Biochemist: The target is a putative sulfotransferase domain-containing protein from a viral metagenome.

Target sequence: MSWAKYQMFSQLRKFEKILVTGPQRSGTTICAKMISEDTGHKLILEEVFGNSLESFSIIVRGEINFVIQCPAMNKYIHRFDDDITAIILMRRNVDDIIASEKRIAWEGTSELKRYGLSAGIIADIKYNYWNTYQKHKITNAFEIEYEDLAVHPLWVPKEERRNFTSRQIRLGE

Starting minibinder sequence: MRPRLSEEGYKAVEEVAKMLKKKKNIKEALKILEKFSEEDGLDDEVKDLLERAKGANKEERIKLLYQALFHIVEVYILQAQ

Here is the predicted structure of the unmutated complex.
Amino acid sequence: MSWAKYQMFSQLRKFEKILVTGPQRSGTTICAKMISEDTGHKLILEEVFGNSLESFSIIVRGEINFVIQCPAMNKYIHRFDDDITAIILMRRNVDDIIASEKRIAWEGTSELKRYGLSAGIIADIKYNYWNTYQKHKITNAFEIEYEDLAVHPLWVPKEERRNFTSRQIRLGE
Amino acid sequence: MRPRLSEEGYKAVEEVAKMLKKKKNIKEALKILEKFSEEDGLDDEVKDLLERAKGANKEERIKLLYQALFHIVEVYILQAQ
Repeated sequence: MSWAKYQMFSQLRKFEKILVTGPQRSGTTICAKMISEDTGHKLILEEVFGNSLESFSIIVRGEINFVIQCPAMNKYIHRFDDDITAIILMRRNVDDIIASEKRIAWEGTSELKRYGLSAGIIADIKYNYWNTYQKHKITNAFEIEYEDLAVHPLWVPKEERRNFTSRQIRLGE
Repeated sequence: MRPRLSEEGYKAVEEVAKMLKKKKNIKEALKILEKFSEEDGLDDEVKDLLERAKGANKEERIKLLYQALFHIVEVYILQAQ
């Protein structure tokens, strides 16, 4: 099945570094996994560096031929721009981001909900920051629509995703 | 860990975000963030962005205010632990 993977993201193979960022719940994890499959690049998931810009920097400077899932680094991502790096913003319909956030078990305890600041407003702020400022500082900027991922061989419906992710995709982590 | 925002700070972020999206009342949006930044003691990055926005035209002001909002959201809301 490895040969079926090369179509959608194979052109990204030419980049030595692929940074996948975007708002939380916009599909950065699954997109990074699909890119890793299609390019053969090493997959680095957010839990490796967490929210640490320092740890993220060490990895990005010291590694090549990787795709890294880094939603927490969205604010700083343009600082890692160069000719060999692709920087990808995940876009997803904001109403679906809101629905995804409501589906997770802790939605009632989030400080954002306590004070009325929705995931939708946060996503809009992040997309407008990219649109008006950030993308213009990036040499190889790409936008991927979450809704377009459904044609990829690794795509599963959201209700089935946990089974697929927990067994087949997580082995490389 | 960075200080969390006041309740007034969360409301200011929401109000300003709506003003910027509509591209209306941008000078008022700036004043709202200036007051909130002072009251909540926000960092020099926010204060520098707001000072630059004072001297900017409308389009540049909107860009600078989105940069300030993103910094506030990331540093004082999402990464505050």

Structural biologist: All structures and binding effects here are computed, not measured.

Biochemist: The first round makes binder mutations E7→D and V73→E. E7, in helix 1, rests against target Y115, and V73, in helix 4, against target I122. Is that a predicted improvement or regression?

Structural biologist: A regression, so the start remains our reference. The pose shifts, D7 loses its contact, and E73 lies against target L117 and I122. Those greasy neighbors probably suit a carboxylate poorly.

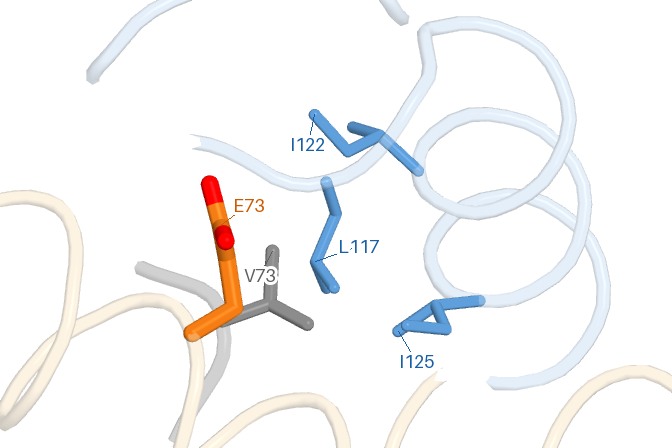
V73→E near target L117, I122 and I125, with the old side chain gray, the new one orange and target residues blue. The close-ups each come from a single predicted structure, whose polar contacts are dashed; only those that persist from model to model count as bonds in the text.

Biochemist: Next come R4→Q and E74→D. Loop residue R4 pairs with target E111 but sits near positively charged R114. E74, in helix 4, touches target K75 and salt-bridges K126. Does predicted binding strengthen?

Structural biologist: Yes, and this becomes the reference. Q4 has no lasting contact, while D74 keeps only target K75. Both salt bridges seem dispensable, but the contacts don't explain the gain.

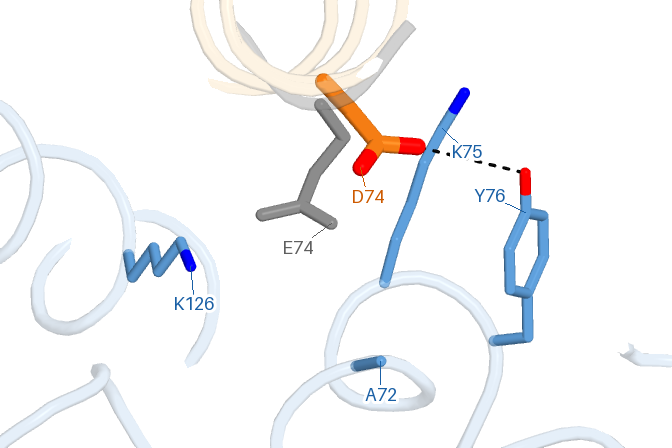
E74→D with target A72, K75, Y76 and K126.

Biochemist: E45, in helix 3, grazes target K75, and L69, in helix 4, meets target I125. Do E45→L and L69→F hurt?

Structural biologist: Yes, predicted binding suffers badly, and no reliable pose emerges. Removing a charge near lysine could matter, as could crowding by phenylalanine.

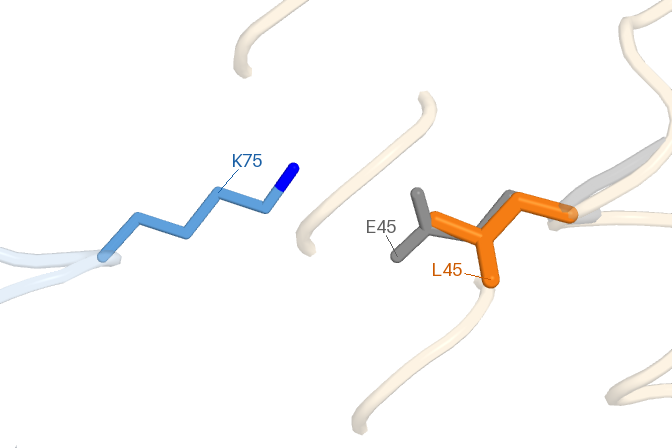
E45→L near target K75, with the variant overlaid on the earlier pose.

Biochemist: F70, in helix 4, nestles among target N74, K75, K126 and Y129, while terminal Q81 brushes target L112. Do F70→Y and Q81→V make a better or worse binder?

Structural biologist: A worse one, by prediction. Y70 hydrogen-bonds to target N74 and the K75 backbone, and V81 makes no stable contact. Binder A17 loses target I125, so the new bonds may come at the expense of packing elsewhere.

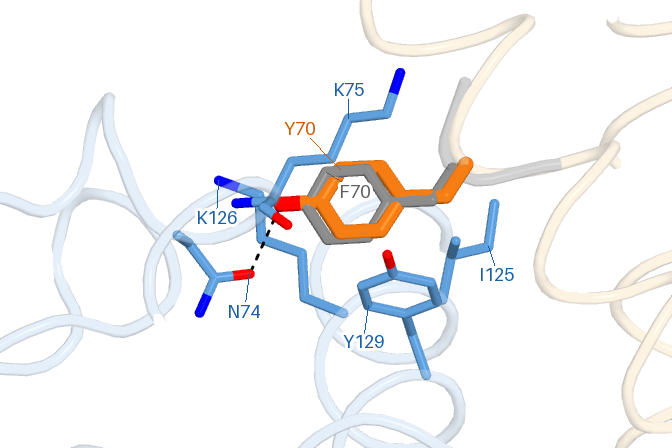
F70→Y among target N74, K75, I125, K126 and Y129.

Biochemist: In helix 1, V13 touches target L117 and E14 touches target I121. How does a variant with V13→P and E14→D fare?

Structural biologist: Far worse than the reference in the prediction. P13 still reaches target L117, but D14 moves to G116, and binder Y10 loses L117. Proline lacks a backbone amide hydrogen and may distort the helix, which aspartate also favors less than glutamate.

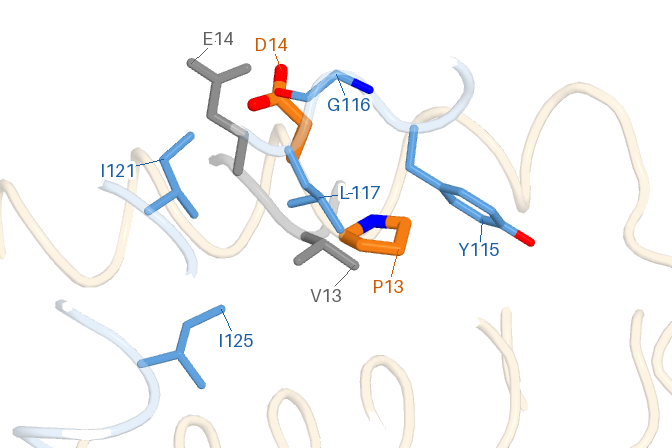
V13→P and E14→D with target Y115, G116, L117, I121 and I125.

Biochemist: Could E7→D with Q81→N boost affinity? In this reference E7 has no consistent contact, and Q81 only skims target L112.

Structural biologist: No, predicted affinity stays level. Neither replacement engages the target. Tolerance of D7 here points toward V73→E as the trouble in the first round, though the backgrounds differ.

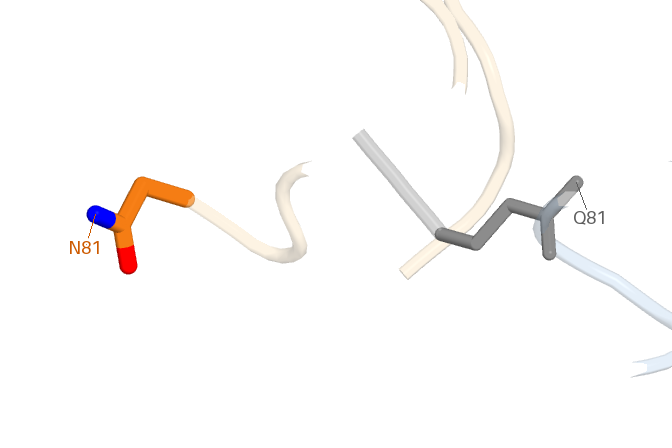
Q81→N, with the old binder overlaid on the new pose and no target residue close enough to draw.

Biochemist: Now V13→L and A17→L, where helix 1 meets target L117 and I125, respectively. Improvement or regression?

Structural biologist: A large predicted regression. L17 touches target I121, D124 and I125, but L13 loses L117. The extra bulk may prop the helix away from a surface that smaller residues fit.

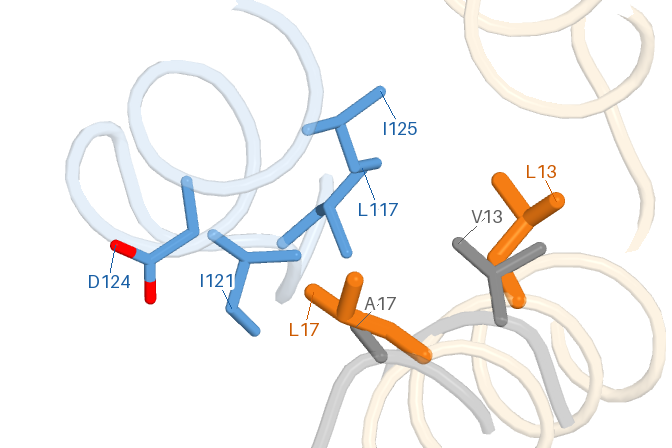
V13→L and A17→L with target L117, I121, D124 and I125.

Biochemist: Do F70→P and D74→Y strengthen binding? F70 contacts target N74, K75, K126 and Y129, and D74 leans on K75.

Structural biologist: No, predicted binding is much weaker, with no trustworthy pose. Proline could disrupt helix 4, and tyrosine puts a bulky ring in place of an acid beside target lysines. Either might be responsible.

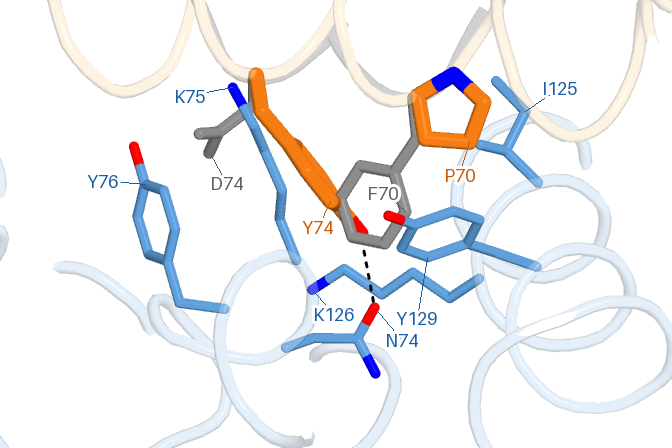
F70→P and D74→Y with target N74, K75, Y76, I125, K126 and Y129.

Biochemist: Take F70→N and L78→E. F70 has those same neighbors, and L78, late in helix 4, lies against target I122. Does that hurt?

Structural biologist: No, it is predicted to help, and this is the new reference. N70 retains only target Y129, E78 salt-bridges target K126, and binder V73 gains target I125. A smaller residue at 70 may let the helix settle, and the charge pair may contribute, but their effects aren't separated.

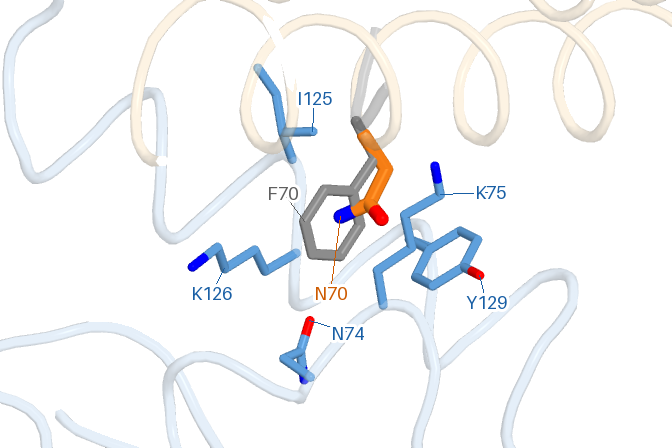
F70→N with target N74, K75, I125, K126 and Y129.

Biochemist: Neither Q4 in the loop nor E59 in helix 4 holds a target contact. Better or worse with Q4→R and E59→K?

Structural biologist: Neither; predicted binding is comparable. Both new side chains stay unengaged. That arginine can return hints that E74→D mattered more in the second round, without proving it.

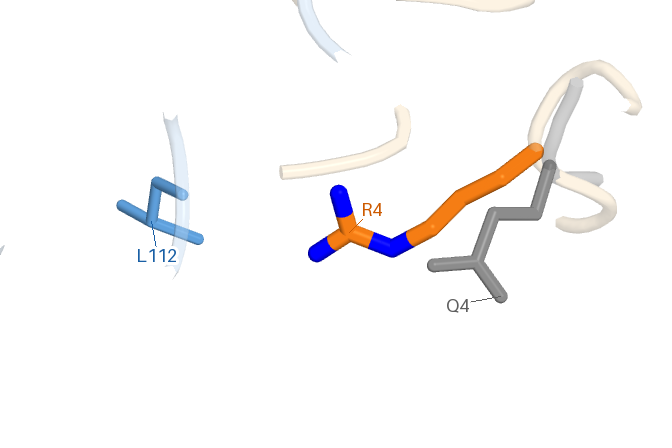
Q4→R near target L112.

Biochemist: N70 touches target Y129, and E78 pairs with target K126. How do N70→A and E78→W fare?

Structural biologist: About equally with the reference, as modelled. A70 keeps target Y129, W78 lies against target Q24 and L112, and binder D74 takes over the K126 salt bridge. So position 70 apparently needs no amide, and the new contacts may compensate for losing E78.

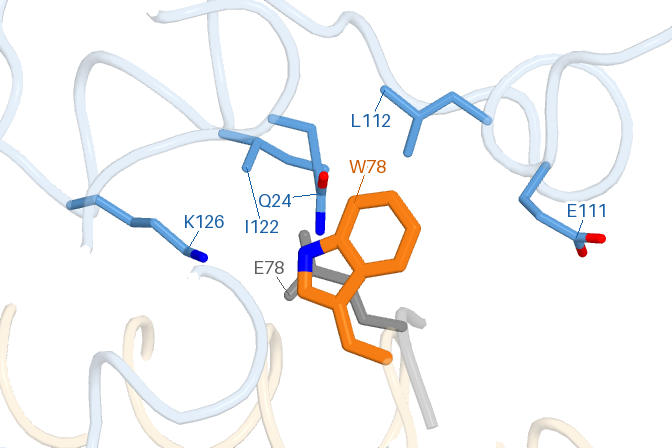
E78→W with target Q24, E111, L112, I122 and K126.

Biochemist: In helix 4, Q67 sits against target Y129 and Y133, and V73 against target I122 and I125. Could Q67→M and V73→M boost affinity?

Structural biologist: No, predicted affinity drops sharply. Both methionines keep those partners, but binder V13, E45 and K63 lose target L117, K75 and T132, respectively. Perhaps the longer chain at 73 unseats its surroundings, though 67 could share the blame.

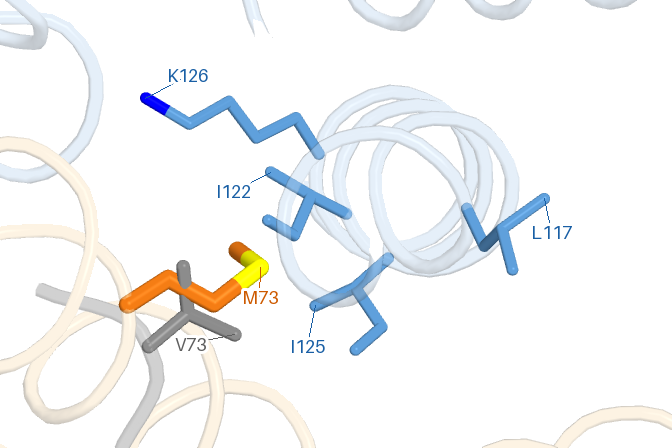
V73→M with target L117, I122, I125 and K126.

Biochemist: V13 contacts target L117, and E45 now salt-bridges target K75. Are V13→M and E45→R an improvement or a regression?

Structural biologist: A large regression in the prediction. M13 still touches target L117, but R45 loses the salt bridge and brings a like charge toward K75. Repulsion is plausible, although every variant replacing V13 has also fared much worse.

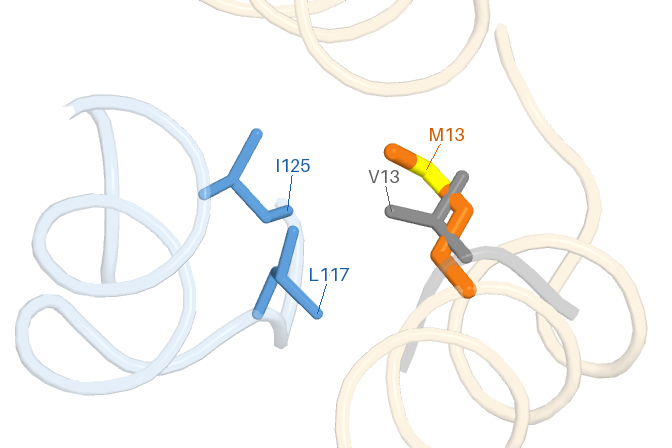
V13→M with target L117 and I125.

Biochemist: K11, in helix 1, has no regular target partner, while Y66, in helix 4, rests on target I125 and N128. Do K11→E and Y66→W strengthen binding?

Structural biologist: No, predicted binding stays about the same. E11 remains free, and W66 keeps both contacts, suggesting room for either aromatic ring.

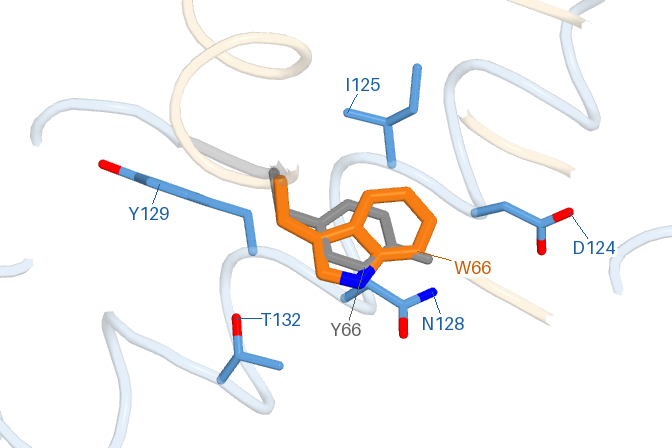
Y66→W with target D124, I125, N128, Y129 and T132.

Biochemist: F36 and E39, in helix 2, make no sustained target contact. Do F36→L and E39→D hurt?

Structural biologist: No, predicted binding is essentially unchanged. Both are conservative mutations that stay off the interface, and we keep the reference.

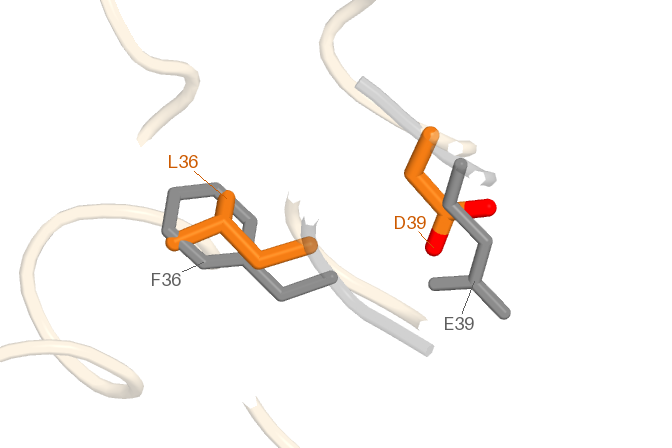
F36→L and E39→D, with no target residue close enough to draw.

Biochemist: Which design comes out best overall?

Structural biologist: The one carrying R4→Q, F70→N, E74→D and L78→E. It is predicted to bind far better than the start, with a confidently modelled interface.

Final sequence: MRPQLSEEGYKAVEEVAKMLKKKKNIKEALKILEKFSEEDGLDDEVKDLLERAKGANKEERIKLLYQALNHIVDVYIEQAQ

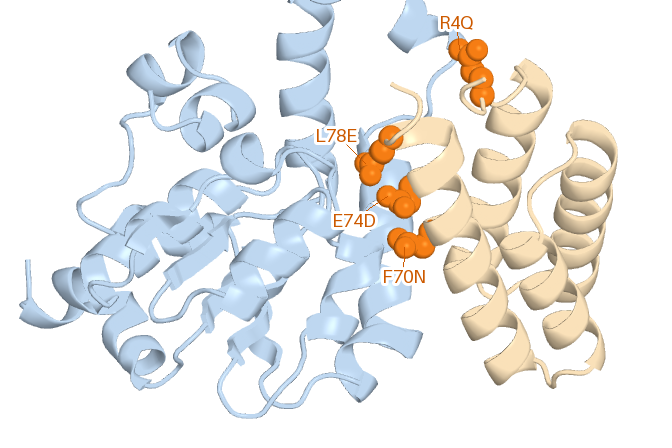
The final complex, with the target pale blue, the binder pale orange and side chains differing from the start as orange spheres.

Biochemist: What does this target want from a binder?

Structural biologist: The predictions favor helices 1 and 4 fitting closely over target L117, I121, I122 and I125, with compact hydrophobic residues at binder positions 13, 17 and 73, and leucine at 69. Binder Y10 covers target Y115, tyrosine or tryptophan suits 66, and Q67 meets target Y129 and Y133. At 70, they favor something small, such as asparagine or alanine.

Around that patch, they favor binder acids E45 and D74 near target K75, with H71 hydrogen-bonding to it, and binder K21 opposite target D124. Target K126 can pair with binder E78, or with D74 when 78 is tryptophan.

They disfavor helical prolines, extra bulk at the compact positions, charge at 73 and loss of the acid at 45. Since the mutations all come in pairs, these individual preferences remain inferences.